The target is a death-on-curing family toxin from a type II toxin-antitoxin system of Paracoccaceae. Its binding site is a largely hydrophobic patch of helices, bordered by loops and by both ends of the chain, with charged residues at the rim.

Target sequence: MILPDAATLRIFHDAQLKRFGGAPGLRDPGLLEAAVGRVHSALAYVEMDAVEAAAMLCHAVLKNHAFVDGNKRTAYGALVMVLAGNGLRLKAGDMEIADMILTAAGSQDGHDVIADWLRPRVDAR

Starting nanobody sequence: QVQLQESGGGLVQPGGSLRLSCAASGSDFIIFATGWYRQVPGKERELVATIMGDSRKNFADSARGRFTISRGNAKNTVYLQMNNLKPEDTAVYYCWSLIFDVSLTETWGQGTQVTVSS

The predicted pose of the binder on its target:
């Protein structure tokens, strides 16, 4: 299982803000490290597949809200990086993905709802 | 538009070695992951190895212990060192990258043939 680290997510965050706007800044570096650390800790103690890992990282980035702006876009990037790095692709339209991310950001549901959304929309490369 | 160019394929005897290269070119892009896939005609493409932007690596079971993946000094070139090659490694090898230019997208090379035969 391969995951992006906090530095990789910060590079992506900064790049997409530079191109598409938003207030820059990492409000709390510890919250970003905690989001990544949560998934690494879970992998050490439970068996989970790349879909579940992608959902967990996406959810952690959304909920920890470590950046001033661009947390949703970064959470999506994290999800794609986990899937792609582990040989999977997401088959969904941009509007469908945006709706899922927005719903998850405003929900009190756990990462399992994101994983359930992903499973029928993910296949091998 | 980012393009990937593979090189280093060829014919080799069992037990031999090959080094594949994947060079990315274009303007205003960032690579977040690069990998190697292979495909035997009539079969699905399968993952061989990936390397993340932080140099963490993942290997398929068939490649583990025999292949290594590394990034060149310029970070736009990735190498697959294949050792102790077997006839079962015969395939077209494709370079793949996850790239950000205006969006987060995937790009594939055109492939390079590796043939392991006596």
């Amino acid at each position: 299982m391969i995951l992006p680290d906090a530095a990789t997510l910060r590079i992506f965050h900064d790049a997409q803000l530079k191109r598409f706007g938003g207030a820059p800044g990492l409000r709390d570096p510890g919250l970003l490290e905690a989001a990544v650390g949560r998934v690494h800790s879970a992998l050490a103690y439970v068996e989970m597949d790349a879909v579940e890992a992608a959902a967990m990282l996406c959810h952690a980035v959304l909920k920890n809200h470590a950046f001033v702006d661009g947390n949703k876009r970064t959470a999506y990037g994290a999800l794609v990086m986990v899937l792609a790095g582990n040989g999977l692709r997401l088959k969904a339209g941009d509007m469908e993905i945006a709706d899922m991310i927005l719903t998850a950001a405003g929900s009190q549901d756990g990462h399992d709802v994101i994983a359930d959304w992903l499973r029928p929309r993910v296949d091998a490369r | 538009q980012v393009q990937l160019q593979e090189s280093g394929g060829g014919l080799v005897q069992p037990g031999g070695s090959l080094r594949l290269s994947c060079a990315a070119s274009g303007s205003d892009f960032i690579i977040f992951a690069t990998g190697w896939y292979r495909q035997v005609p009539g079969k699905e493409r399968e993952l061989v190895a990936t390397i993340m932007g932080d140099s963490r690596k993942n290997f398929a079971d068939s490649a583990r212990g025999r292949f290594t993946i590394s990034r060149g000094n310029a970070k736009n070139t990735v190498y697959l060192q294949m050792n102790n090659l077997k006839p079962e490694d015969t395939a077209v090898y494709y370079c793949w990258s996850l790239i950000f230019d205006v969006s987060l997208t995937e790009t594939w090379g055109q492939g390079t043939q590796v043939t392991v035969s006596s």

Nothing here has been measured: all structures and effects on binding are computed predictions.

At the start, the nanobody's F32, M52, L98, F100 and L104 cover a surface that includes the target's I2, F12, V80 and M81, while its Y37, W96 and E106 gather around target R125. Each round mutates the baseline, the best design so far, and is judged against it.

Round 1 tries M52L in CDR2, and the mutant is expected to bind far less avidly than the baseline. The methionine rests against target I2, P4 and M81, whereas leucine yields no reliable bound structure. Both are hydrophobic, so the site may need methionine's reach and unbranched shape. M52 stays.

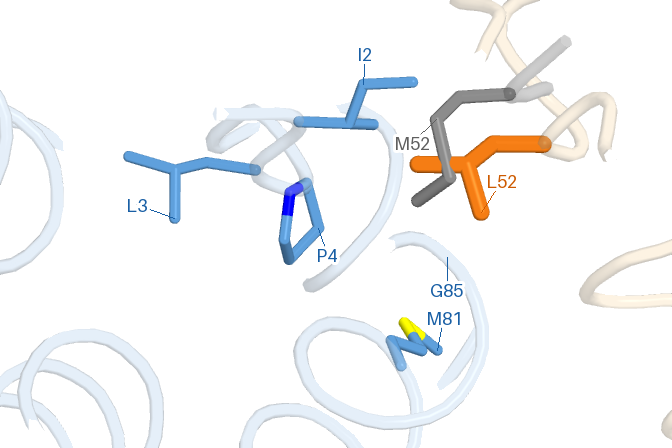
M52L is shown with the old side chain in gray, the new one in orange, and target I2, L3, P4, M81 and G85 in blue. In every panel, a dashed line is a polar contact in that particular model; a bond that most other predictions lack is treated as absent in the text.

Round 2 combines M52F and R56W in CDR2, which weakens the predicted interaction. Phenylalanine still meets target I2 and M81 but trades P4 for G85. Tryptophan lies against target D5, giving up arginine's packing and its hydrogen bonds to H40 and the backbone of L3 and P4. Binder T50 also loses its hydrogen bond to target G85, and binder D54 no longer meets D5. Two bulky rings may unsettle the loop, though the blame cannot be divided. Neither is kept.

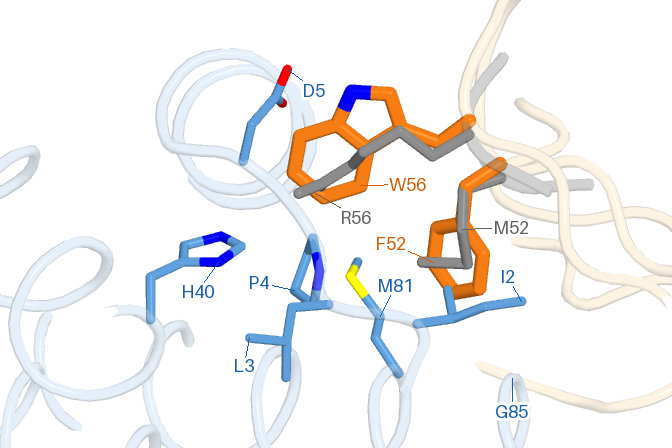
R56W and M52F appear with target I2, L3, P4, D5, H40, M81 and G85.

Round 3 tests V102D in CDR3, and the computed verdict is beneficial. Valine only grazes target R19 and F20, while aspartate forms a salt bridge with R19. The gain plausibly comes from replacing an underused hydrophobic group with a charge that complements the rim. V102D joins the baseline.

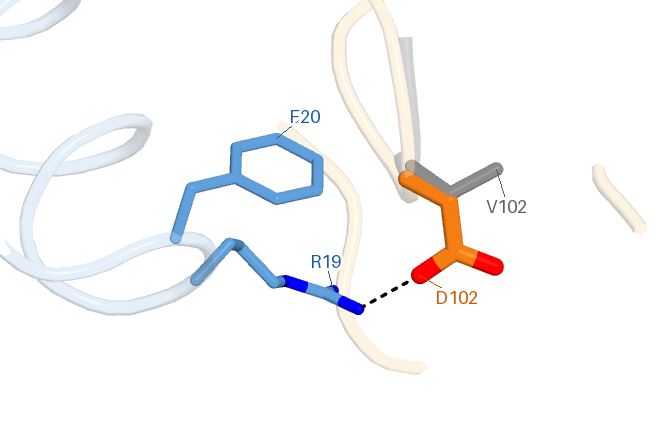
V102D is drawn beside target R19 and F20.

Round 4 pairs T50I in CDR2 with L98F in CDR3, and the variant is predicted to bind far less strongly. In the baseline, T50 hydrogen-bonds to the backbone of target G85, and L98 sits against target V80 and M81. The double mutant cannot be placed with confidence. Crowding is possible, since both side chains grow, but this round cannot say which is responsible. The pair is dropped.

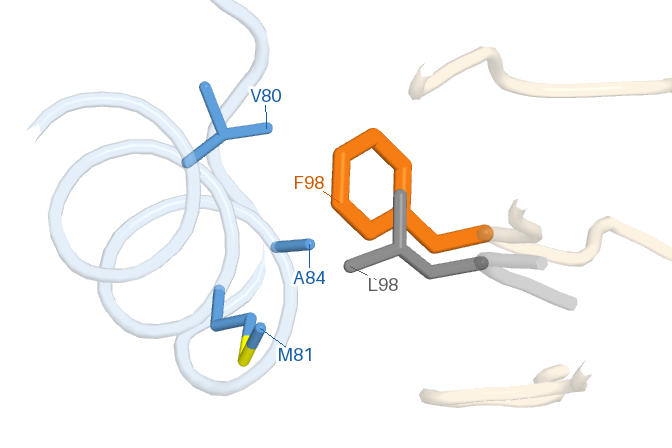
L98F is shown with target V80, M81 and A84.

Round 5 makes T50H, and this mutant should, by prediction, bind far less avidly than the baseline. No dependable complex emerges to show what replaces threonine's hydrogen bond to target G85. A histidine ring may simply fit poorly so close to the target's backbone. T50 stays.

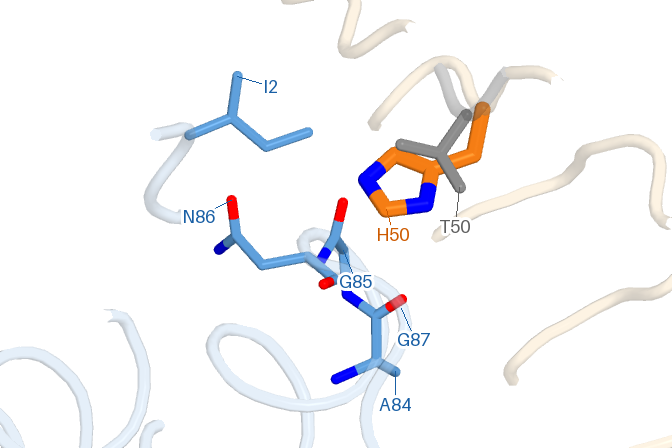
T50H is laid onto the earlier design's pose, near target I2, A84, G85, N86 and G87.

Round 6 introduces D101V and L104F in CDR3, which together make the modelled interaction weaker. Position 101 loses its backbone hydrogen bond to target R19. At 104, phenylalanine keeps leucine's contacts with target F12 and V80 and adds Y76, G77 and M81. Elsewhere, binder F100 comes away from target R19, and binder D54 from target D5. The wider packing apparently fails to offset the losses, although neither mutation is isolated. Both are discarded.

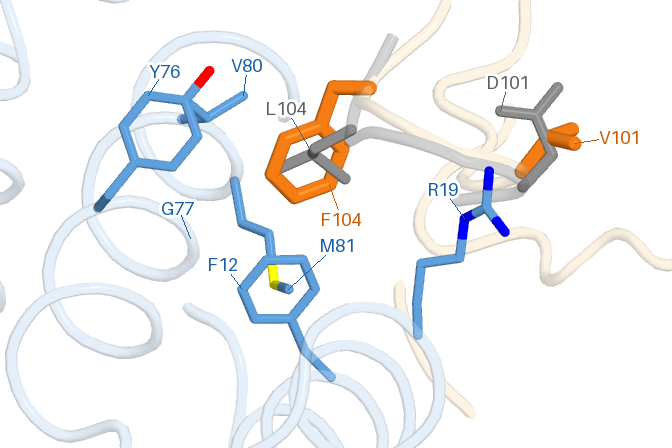
L104F and D101V appear with target F12, R19, Y76, G77, V80 and M81.

Round 7 tests S55T in CDR2, and the computed verdict is strongly beneficial. Neither serine nor threonine holds a steady contact with the target, so direct contacts do not explain the gain. Nearby, binder R56 gains a hydrogen bond to target T8, and binder D54 no longer presses against the like-charged target D5, while binder D28 loses a backbone hydrogen bond to target R19. The branched threonine may shift the loop and relieve repulsion. S55T is carried forward.

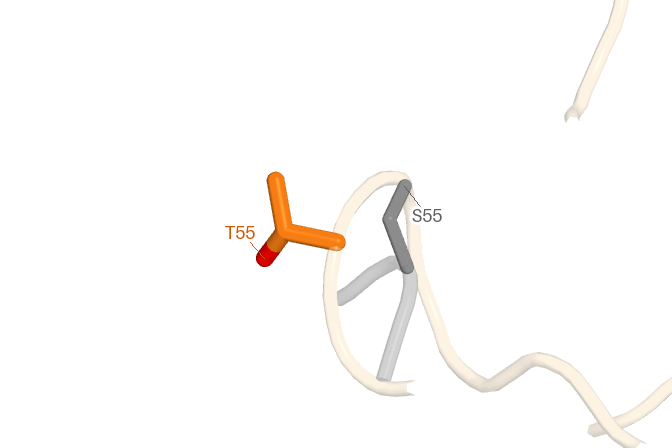
S55T is shown alone, with no target residue close enough to draw.

Round 8 tries E106W in CDR3, which is expected to bind less strongly. Glutamate's salt bridge to target R125 gives way to tryptophan contacts with V80, A84 and R89. Binder W96 also loses touch with R125, although binder Y37 gains a hydrogen bond to that residue's backbone and binder L98 reaches target A84. The charge pair seems worth more than the added hydrophobic surface, and the baseline stands.

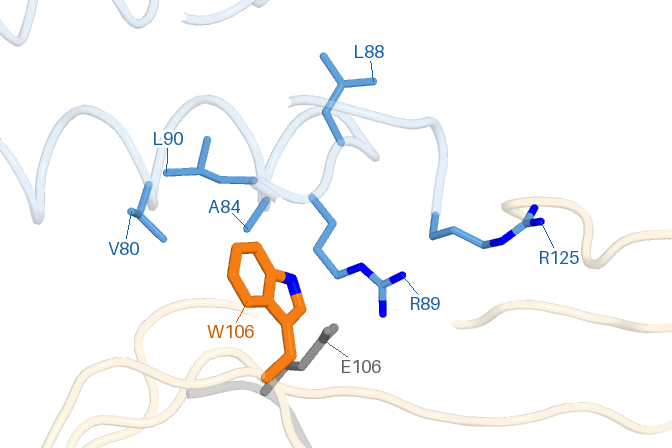
E106W is drawn with target V80, A84, L88, R89, L90 and R125.

Round 9 makes L98Y, and the mutant is predicted to bind far less avidly than the baseline. Tyrosine keeps leucine's contact with target V80 but meets A84 in place of M81, and binder R56 loses its hydrogen bond to target T8. Together with the variant containing L98F, this suggests that an aromatic ring cannot settle where leucine does. L98 stays.

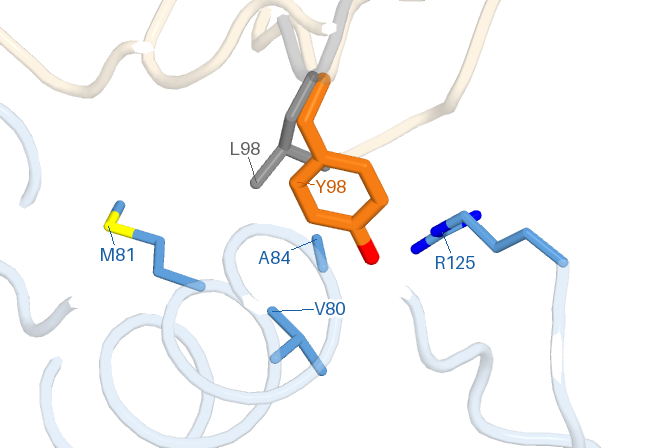
L98Y appears beside target V80, M81, A84 and R125.

Round 10 introduces R56S, which leaves the predicted interaction about as strong as before. In this baseline, arginine touches target I2, forms a salt bridge with D5, and hydrogen-bonds to T8 and the L3 backbone. Serine retains only the I2 and L3 contacts, while binder L98 picks up target A84. Arginine's extra polar contacts seem to bring little net benefit, perhaps because water competes for them. R56S is not adopted.

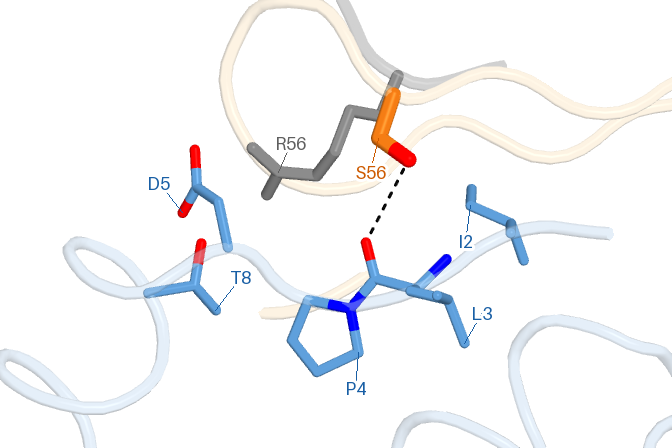
R56S is shown with target I2, L3, P4, D5 and T8.

Round 11 tests D101N, and the computed verdict is inconsequential. The aspartate has no lasting target contact in this baseline, and asparagine merely brushes target R19. The charge at 101 therefore appears dispensable, and the baseline is unchanged.

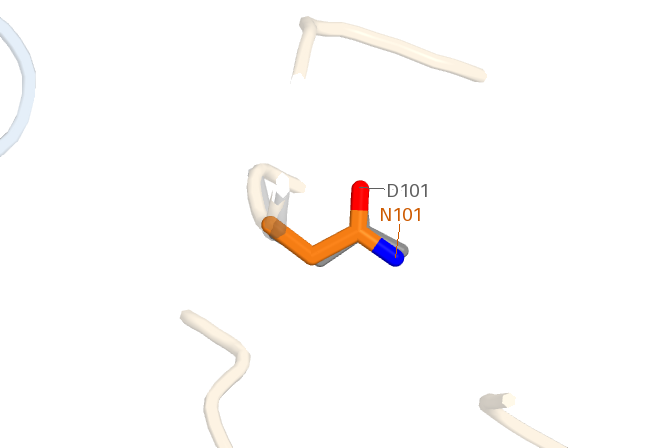
D101N is shown with no target residue near enough to include.

Round 12 tries M52K, and the variant is expected to bind far less strongly. Methionine's packing against target I2, P4 and M81 gives way to a complex too uncertain to interpret. Lysine is also long and unbranched, but it would bring a charge into hydrophobic surroundings. Given the leucine result, this position seems to need both the shape and the neutrality of methionine, which stays.

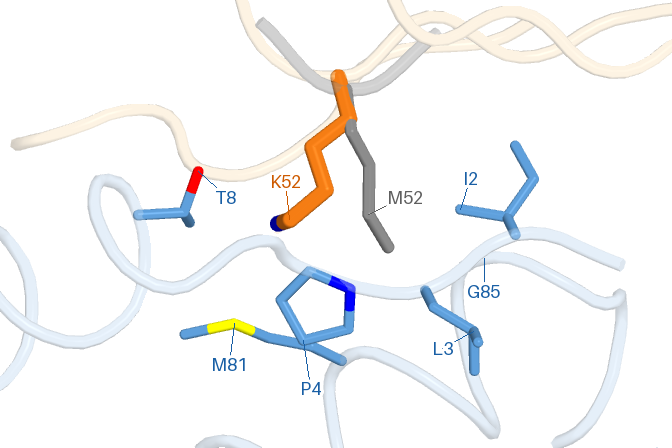
M52K is drawn among target I2, L3, P4, T8, M81 and G85.

Round 13 makes T50I alone, and the mutant should, as modelled, bind much as the baseline does. Isoleucine keeps threonine's packing against target G85 without the hydrogen bond, so a compact, beta-branched shape may matter more than the hydroxyl. This also points to L98F as the likelier problem in round 4, though the baseline has since changed. T50 is retained.

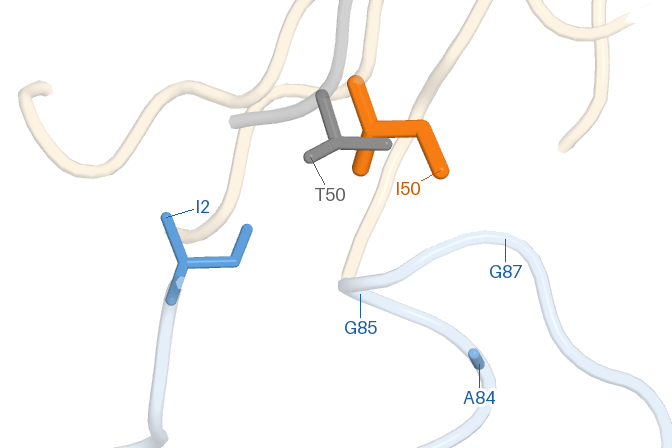
T50I appears with target I2, A84, G85 and G87.

Round 14 introduces I30R in CDR1, which makes the predicted interaction weaker. Both side chains lie against target I11, so the contacts alone do not explain the loss. Arginine gains no charged partner and may be a poorer match for that nonpolar neighbor. I30 stays.

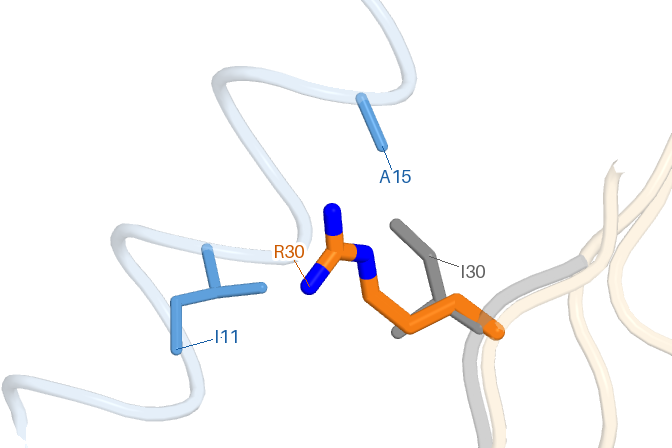
I30R is shown beside target I11 and A15.

Round 15 combines N58L in CDR2 with E106D in CDR3, and the computed verdict is beneficial. Leucine keeps asparagine's contact with target I2 and adds N86, while aspartate preserves the salt bridge to target R125 on a shorter side chain. Better hydrophobic packing, a less flexible charge pair, or both could account for the gain. Both mutations are kept.

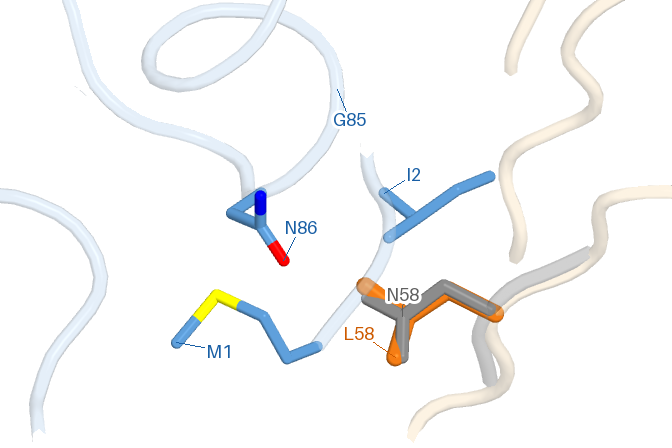
N58L is drawn with target M1, I2, G85 and N86.

The best design overall carries S55T, N58L, V102D and E106D. It is predicted to bind far better than the starting nanobody, with a confidently modelled interface.

Final sequence: QVQLQESGGGLVQPGGSLRLSCAASGSDFIIFATGWYRQVPGKERELVATIMGDTRKLFADSARGRFTISRGNAKNTVYLQMNNLKPEDTAVYYCWSLIFDDSLTDTWGQGTQVTVSS

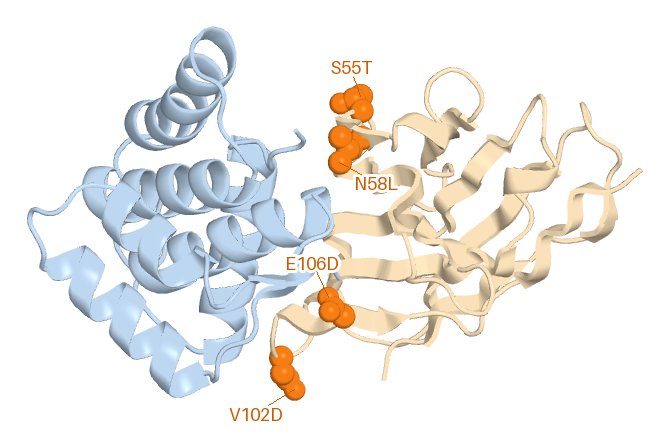
The whole final complex shows the target in pale blue and the binder in pale orange, with side chains that differ from the start as orange spheres.

Against this target, the predictions favor a closely fitted hydrophobic center with acidic residues at its edges. Binder M52 is best left as methionine against target I2, P4 and M81, and binder L98 as leucine against V80 and M81. The binder's I30 and L104 extend that surface, as do F32, W96 and F100, whose roles rest on contacts alone. At the rim, the predictions favor aspartate at 102 facing target R19 and an acid at 106 facing target R125, with D106 and L58 supported only as a pair. Threonine is preferred at 55, apparently for its effect on the loop.

The binder tolerates isoleucine at 50, serine at 56 and asparagine at 101, each tried separately. The predictions argue against replacing M52, putting rings at 50 or 98, placing arginine at 30, or trading the acid at 106 for bulk. Every variant that introduces an aromatic ring is predicted to bind worse, even when the ring touches more of the target.